# Mutating a nanobody against a Xanthomonas oryzae DUF4123 protein

The target is a DUF4123 domain-containing protein from Xanthomonas oryzae, possibly a single domain of it: MDMAIADTAPQAMEHGQIQRTCAWIFSNAPVGELARHLATTAIARHLPSHKARWLRYYDPLVADLFWQACAPEQLAYFLRDIACLAYIDRWQTLQVVRPPDSCVPAAALPATAWERLDGIGALNQAWARARCAGMDIAPAQFSAAAAAVQHGCRQGVRPGPGLDLFAWQAVHLGPGFYRHRQVQALLEQVSAGEDYTELANQVDDAHWQGIAMETGKFLAPSTQERMTP

The starting binder is a nanobody (VHH): QVQLQESGGGLVQPGGSLRLSCAASGSISSANIMGWYRQAPGKQREQVATILSNGSANYADSVKGRFTISRDNAKNTVYLQMNSLKPEDTAVYYCNAERFTFRLRLTDSWGQGTQVTVSS

Predicted complex (target, then binder):
């Protein structure tokens, strides 16, 4: 079994920077065939825009969200001829992804997976800012924040400042913040075409503080996500 | 309104020690970042030490090993323990506190300063 190794310098994460990342791939395939597979599968058609997109699923800042978005069919496709893929996640924990035992491969990511993946940039900015602010984010909290950002995307929160703010609030207020009645009212306006950044900025910090105090009363975003589709 | 109240400055001989305290109140009472800066006559204000709410600290090279920053989150107070003081440490020491709002804004406040004089 041949192994391909890449490494990450841990120093970048100490200042809110996200470390360059490494993955280990265990395979019987020759390195050249493995390299072509990785290059081929790293490019996918983005369903919402129909443009080619880079899927950096070997980057730990992408991997933890990407592999969670994959059904067994995508795992079978991306891990074709790969015994397992290992990486060090943003919590410095070794993660291992394996192909399923038996499954028909499918390359296409569904629209719901793309909603989650399109939020990665905003989530990584929120992560970096939280680290700079001395906020320790547990894996389950970050996963729930990712689900919250996916919900915001579905409601029409657009990439850019609005989604960056929404992701920050999912981390800082809590991943269930969007269930608060006042945030639901904002999201209804977003669904009607309004800009989330403008709406959220009209709510002053005292009102946001009140929302934060009440946020622990709502169900986790993973429960909300299952109720949507 | 935010108030930062520094205390603990004074006159000390070289090699001596002082402990500065800074309590924050008002809207900055849950600061994400607290720290100490200093300004000597005729010089620009410089960072001395900062500390995050999780206890992670960062120090200027000139004070590493001699100064220790700490915080008490329940009292919203930051401390600077200054040991092995040198004449070069003579300055007005300012407390600073920074908070990220829920609207992704960074706000900050400064204290009035406390004089530290290290004289032979």
């Amino acid at each position: 079994m041949d192994m391909a190794i890449a490494d990450t310098a841990p120093q970048a994460m100490e200042h809110g920077q996200i470390q360059r990342t490494c993955a280990w791939i265990f395979s019987n395939a020759p390195v050249g065939e493995l390299a072509r597979h990785l290059a081929t599968t790293a490019i996918a058609r983005h369903l919402p825009s129909h443009k080619a997109r880079w899927l950096r699923y070997y980057d730990p800042l992408v991997a933890d969200l990407f592999w969670q978005a994959c059904a067994p069919e995508q795992l079978a496709y991306f891990l074709r001829d790969i015994a397992c893929l290992a990486y060090i996640d943003r919590w410095q924990t070794l993660q291992v992804v394996r192909p399923p035992d038996s499954c028909v491969p499918a390359a296409a990511l569904p629209a719901t997976a793309w909603e989650r993946l399109d939020g990665i940039g905003a989530l990584n900015q929120a992560w970096a800012r939280a680290r700079c602010a001395g906020m320790d984010i547990a894996p389950a909290q970050f996963s729930a924040a990712a689900a919250a950002v996916q919900h915001g995307c579905r409601q029409g929160v657009r990439p850019g400042p609005g989604l960056d703010l929404f992701a920050w609030q999912a981390v800082h207020l809590g991943p269930g913040f969007y269930r608060h009645r006042q945030v639901q009212a904002l999201l209804e306006q977003v669904s009607a075409g309004e800009d989330y950044t403008e709406l959220a900025n009209q709510v002053d910090d005292a009102h946001w503080q009140g929302i934060a105090m009440e946020t622990g009363k709502f169900l986790a975003p993973s429960t909300q996500e299952r109720m949507t589709p | 309104q935010v108030q930062l109240q520094e205390s603990g400055g004074g006159l000390v001989q070289p090699g001596g020690s002082l402990r500065l305290s800074c309590a924050a109140s008002g809207s900055i009472s849950s600061a994400n970042i607290m720290g100490w800066y200093r300004q000597a006559p005729g010089k620009q204000r410089e960072q001395v030490a900062t500390i995050l709410s999780n206890g992670s600290a960062n120090y200027a090279d000139s004070v590493k090993g001699r100064f220790t920053i700490s915080r008490d989150n329940a009292k919203n107070t930051v401390y600077l323990q200054m040991n092995s003081l040198k004449p070069e440490d003579t300055a007005v020491y300012y407390c600073n506190a920074e908070r990220f709002t829920f609207r992704l804004r960074l706000t900050d406040s400064w204290g009035q300063g406390t004089q530290v004089t290290v004289s032979s």

Residues are numbered sequentially along each chain, without an antibody numbering scheme. All structures and outcomes here are computed rather than measured, with a computational model judging each predicted interface.

The site has two parts. The binder's CDR1 and CDR2 loops meet target residues Cys132 to Asp136, where a helix runs into a loop. Its CDR3 lies against a mostly helical surface that includes the target's Arg129, Leu165, Trp168, His172, Asp205 and Trp208.

## Trial 1: Thr101→Ile and Leu104→Tyr

This CDR3 pair is strongly disfavored by the calculation, and the starting design stays. In that design, Thr101 makes a backbone hydrogen bond to the target's Trp168 and rests on Asp205, while Leu104 nestles against the target's Arg129, Leu165 and Trp168.

The variant cannot be placed reliably, so its contacts are unknown. Tyrosine may be too large for the leucine's space, or isoleucine too nonpolar beside an aspartate.

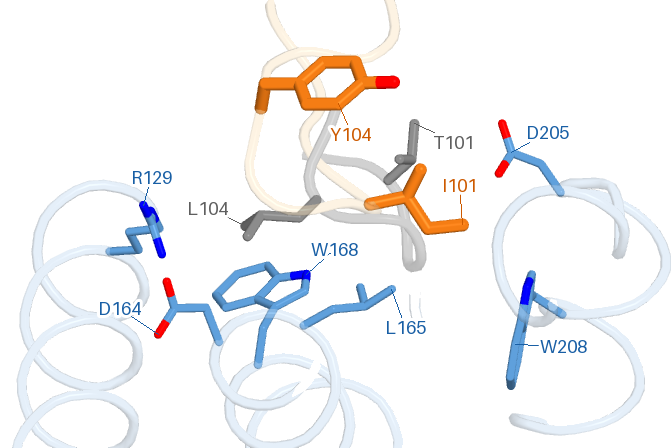
Leu104→Tyr and Thr101→Ile laid onto the earlier pose near target Arg129, Leu165, Trp168 and Asp205, with old side chains gray, new ones orange and target residues blue. These views use one predicted model apiece and draw its polar contacts as dashes; the text counts only contacts that most of the models share.

## Trial 2: Ala31→Gly and Glu98→Arg

The variant ranks far higher and becomes the best design so far. In CDR1, Ala31 has no stable contact, and Gly31 only grazes the target's Ala133 and Met135. Position 98 in CDR3 has no lasting target contact with either side chain.

Other contacts change. The target's Ala133 trades packing with binder Asn32 and Phe100 for packing with Ile33, and gains a backbone-to-backbone hydrogen bond with binder Ser53. Phe100 also loses its backbone hydrogen bond to target His172. Glycine's flexibility or the charge reversal may let the loops settle differently, but neither can be credited alone.

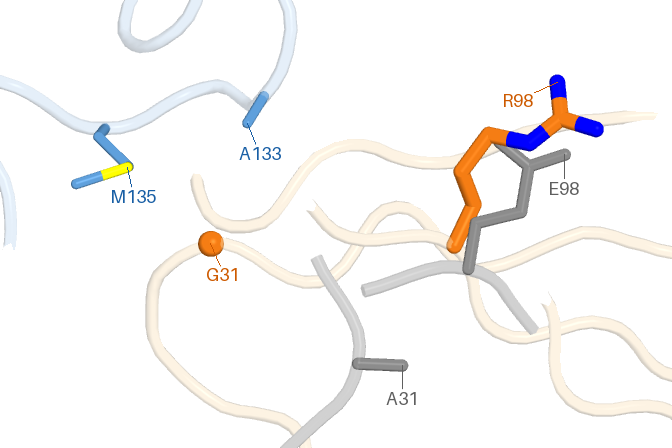
Glu98→Arg and Ala31→Gly, with target Ala133 and Met135.

## Trial 3: Ile33→Val and Phe100→Tyr

The result is a better predicted binder, and both mutations join the best design so far. Val33 in CDR1 sits against the target's Ala133, as isoleucine does. Tyr100 in CDR3 keeps phenylalanine's packing with the target's Arg129 and Trp168.

An aromatic ring suits these neighbors, since it can lie against both an arginine and a tryptophan. The partners are unchanged, however, so the contacts do not explain the gain.

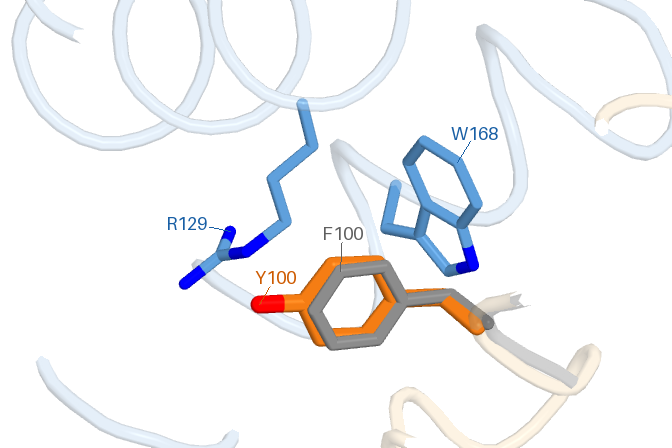
Phe100→Tyr, with target Arg129 and Trp168.

## Trial 4: Asn58→Asp and Phe102→Tyr

This pair ranks about level with the best design so far and is not kept. Position 58 in CDR2 has no steady contact before or after. In CDR3, Tyr102 retains phenylalanine's backbone hydrogen bond to target Gln169 and its packing with His172, Leu173, Trp208, Gln209 and Ala212.

The tyrosine adds a hydrogen bond to target Gln209, and binder Thr101 picks up packing with target Asp205. Extra contacts need not bring a gain, perhaps because a new hydrogen bond often just replaces one to water.

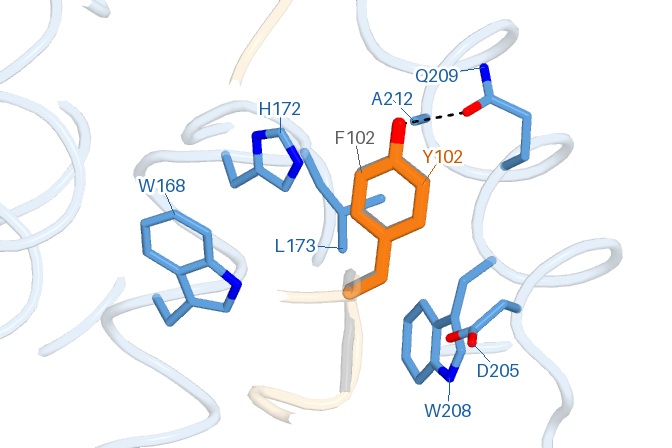
Phe102→Tyr, with target His172, Leu173, Trp208, Gln209 and Ala212.

## Trial 5: Tyr100→Arg and Arg105→Tyr

These CDR3 mutations are predicted to destabilize the complex greatly and are dropped. Beforehand, Tyr100 lies against the target's Arg129 and Trp168, while Arg105 only brushes its Asn201.

No dependable pose emerges afterward. Losing the ring and placing a positive charge beside the target's Arg129 is a plausible cause, though position 105 may contribute.

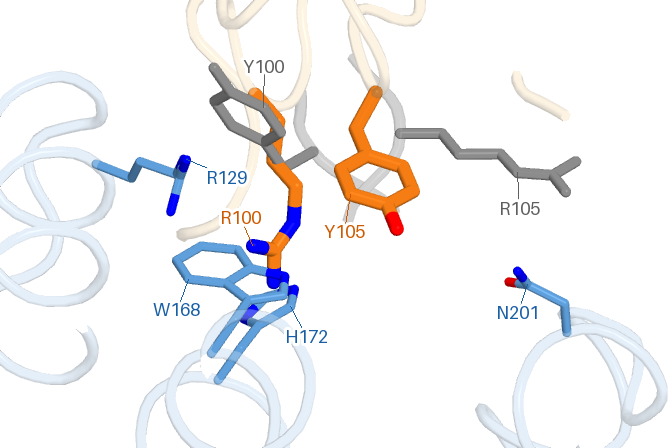
Tyr100→Arg and Arg105→Tyr laid onto the earlier pose, with target Arg129, Trp168 and Asn201.

## Trial 6: Tyr100→Asp and Arg103→Phe

The variant ranks far lower and is set aside. In the best design so far, CDR3's Arg103 forms a salt bridge with the target's Asp205, hydrogen-bonds to its Asn201 backbone, and packs against Asn201, Asp204 and Trp208.

Phenylalanine can supply neither polar interaction. Aspartate at binder position 100 might complement the target's Arg129, but it gives up the ring. The new pose is too uncertain to show which loss matters more.

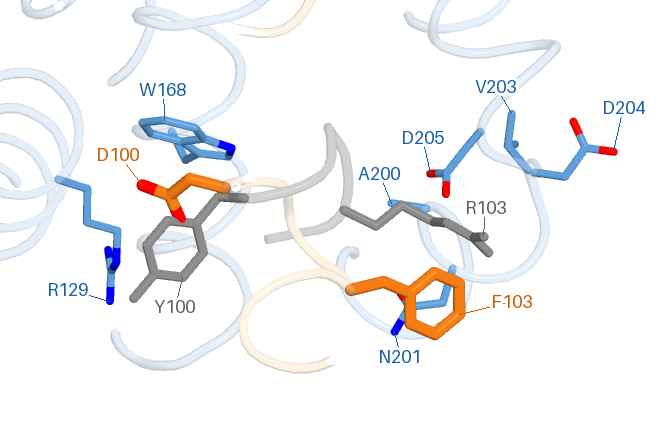
Arg103→Phe and Tyr100→Asp laid onto the earlier pose, with target Arg129, Trp168, Asn201 and Asp205.

## Trial 7: Leu52→Val and Arg105→Phe

This combination is a poorer predicted binder and is not adopted. Leu52 in CDR2 covers the target's Cys132, Ala133 and Gly134, whereas the shorter valine no longer reaches Cys132. Phe105, like the arginine, just skims target Asn201.

The lost packing is a likely cost, although removing the charge at position 105 could also matter.

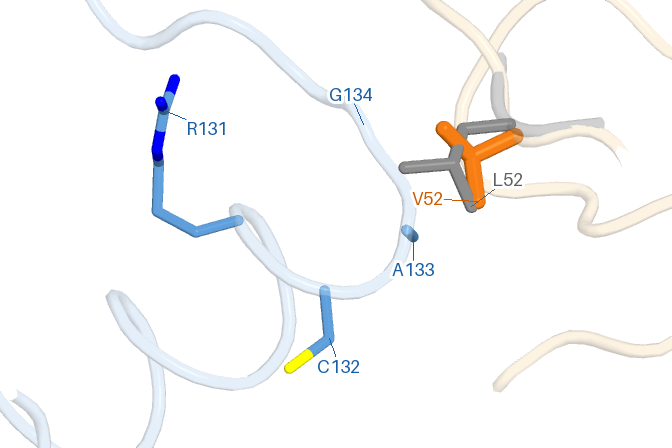
Leu52→Val, with target Cys132, Ala133 and Gly134.

## Trial 8: Leu52→Tyr and Phe102→Met

The calculation heavily disfavors this pair, so the best design so far stands. Tyr52 keeps the target's Cys132 and Ala133 but loses Gly134. Met102 holds the backbone hydrogen bond to target Gln169 and the packing with Leu173, Trp208 and Gln209, but gives up His172 and Ala212.

Both parts of the site lose contact. A slim methionine probably cannot fill the space that a broad ring occupies.

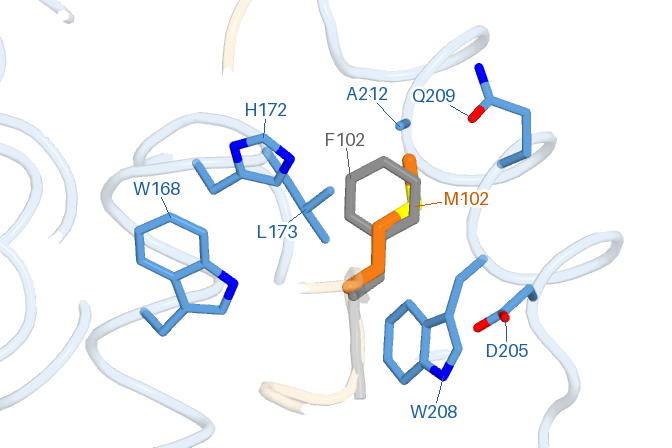
Phe102→Met, with target His172, Leu173, Trp208, Gln209 and Ala212.

## Trial 9: Leu52→Tyr and Arg105→Asn

Expected to be a much weaker binder, this variant is also discarded. Tyr52 again misses the target's Gly134, and Asn105 loses the arginine's faint touch on target Asn201.

Two large drops now share Tyr52, which suggests that a bulky ring fits poorly against these small target residues, though it is not tested alone.

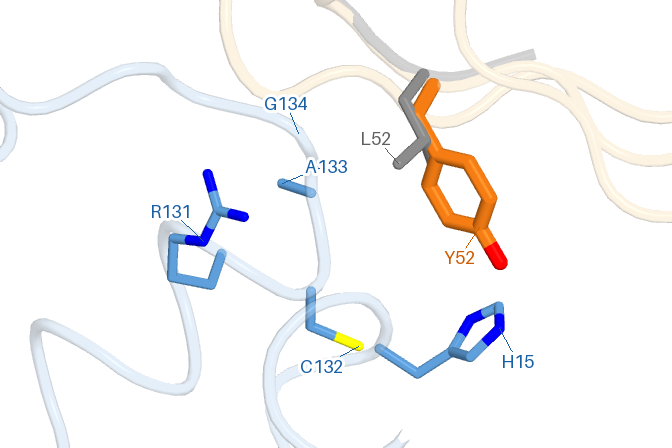
Leu52→Tyr, with target Cys132, Ala133 and Gly134.

## Trial 10: Arg103→Gly and Leu104→Phe

The variant ranks far below the best design so far and is not carried forward. Glycine removes the side chain that pairs with the target's Asp205. Phenylalanine enlarges a leucine already packed against the target's Arg129, Asp164, Leu165 and Trp168.

The model finds no trustworthy placement. The outcome echoes the earlier loss of Arg103 and the earlier ring at position 104, and either could be responsible.

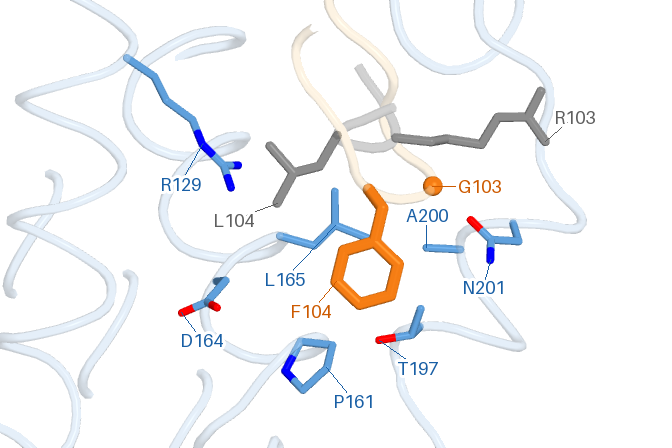
Leu104→Phe and Arg103→Gly, with target Arg129, Asp164, Leu165 and Asn201.

## Trial 11: Asn54→Ser and Tyr100→Thr

A large destabilization is predicted, and neither mutation stays. Asn54 in CDR2 packs on the target's Gly134 and shares a backbone-to-backbone hydrogen bond with it. The variant's own pose is unresolved.

Serine could in principle keep that backbone bond, whereas threonine offers much less surface than tyrosine to the target's Arg129 and Trp168. Position 100 is thus the likelier cause.

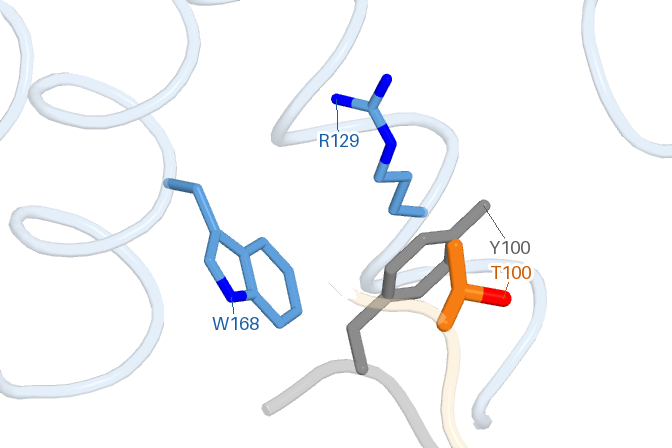
Tyr100→Thr laid onto the earlier pose, with target Arg129 and Trp168.

## Trial 12: Leu52→Tyr and Leu104→Met

This is a far poorer predicted binder, leaving the best design so far unchanged. Met104 keeps the leucine's target partners, and this time Tyr52 does too. However, the binder shifts, and its Ser53 loses the backbone-to-backbone hydrogen bond with target Ala133.

Accommodating the ring may displace CDR2. Because Tyr52 accompanies large drops elsewhere, this trial says little about methionine at position 104.

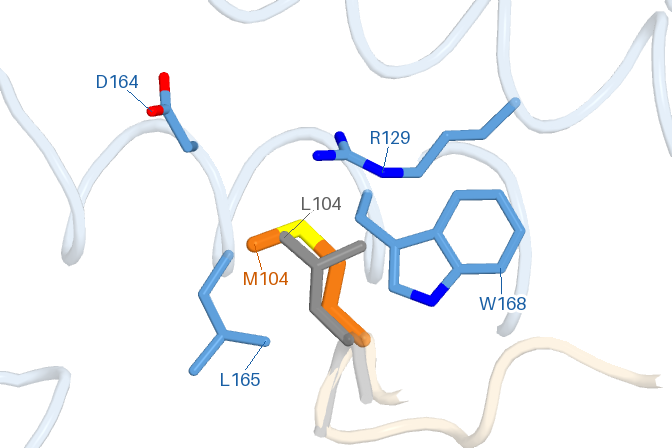
Leu104→Met, with target Arg129, Asp164, Leu165 and Trp168.

## Trial 13: Ser30→Gly and Phe102→Met

The pair ranks lower and is left behind. Ser30 in CDR1 lightly touches the target's His172, and Gly30 adds only a glancing contact with Met135. Met102 again loses target His172 and Ala212, while binder Val33 loses its packing on target Ala133.

The repeated loss at position 102 supports a preference for a ring there. The drop is smaller than in trial 8, consistent with Tyr52 carrying a cost of its own.

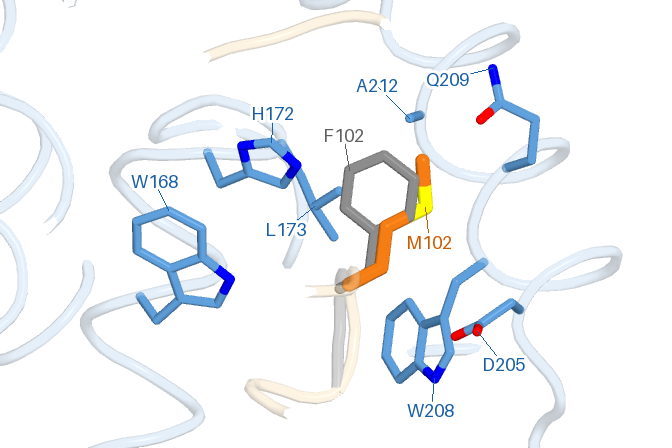
Phe102→Met, with target His172, Leu173, Trp208 and Ala212.

## Trial 14: Gly31→Leu and Tyr100→His

The variant is expected to be a much weaker binder and is not kept. Leu31 loses glycine's slight contact with the target's Ala133 and Met135, and binder Asn54 loses its backbone hydrogen bond to target Gly134. His100 still meets the target's Arg129 and Trp168.

A bulky residue at position 31 may disturb the neighboring loops, and histidine's smaller, more polar ring may pack less well. The two effects cannot be separated.

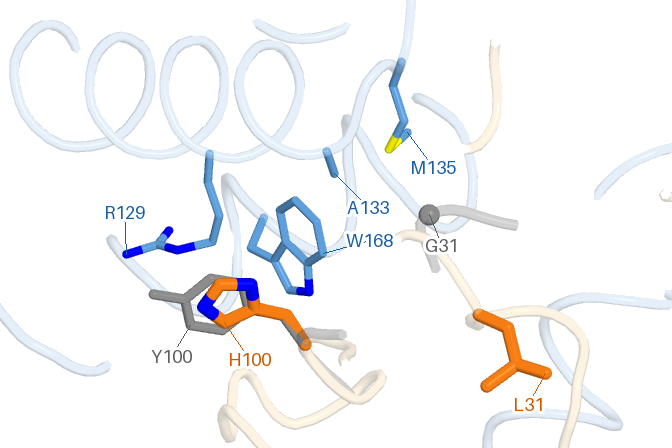
Tyr100→His and Gly31→Leu, with target Arg129, Ala133, Met135 and Trp168.

## What the target wants from a binder

The best design overall comes from trial 3 and carries Ala31→Gly, Ile33→Val, Glu98→Arg and Phe100→Tyr. It ranks far above the start, with moderate confidence in its predicted interface.

Its sequence is: QVQLQESGGGLVQPGGSLRLSCAASGSISSGNVMGWYRQAPGKQREQVATILSNGSANYADSVKGRFTISRDNAKNTVYLQMNSLKPEDTAVYYCNARRYTFRLRLTDSWGQGTQVTVSS

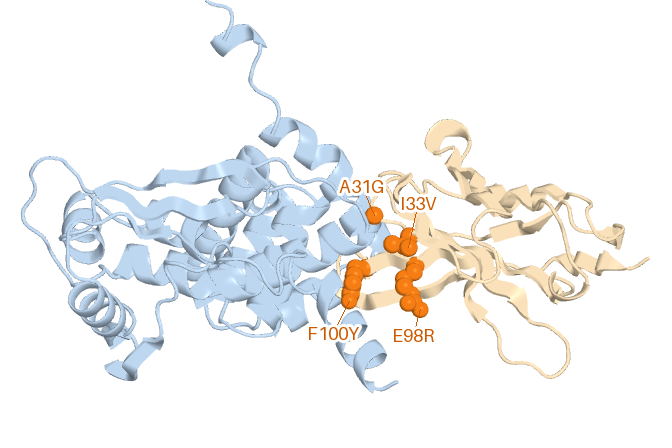
The final complex, with the target pale blue, the binder pale orange and the side chains that differ from the start as orange spheres.

Every trial changes two residues, so preferences at single positions are inferences. In CDR3, the predictions favor a six-membered aromatic ring at position 100, against the target's Arg129 and Trp168, and phenylalanine or tyrosine at 102, by the target's His172, Leu173 and Trp208. They also favor Arg103 opposite target Asp205, and Leu104 against target Leu165 and Trp168.

At the target's Cys132 to Gly134, they favor a close approach, with binder Leu52 and Val33 packing and Ser53 and Asn54 making backbone hydrogen bonds. Gly31 and Arg98 are favored as a pair, despite making little or no direct contact.

The predictions argue against tyrosine or valine at binder position 52, bulk at 31, charged or small polar residues at 100, methionine at 102, rings at 104 and the loss of Arg103.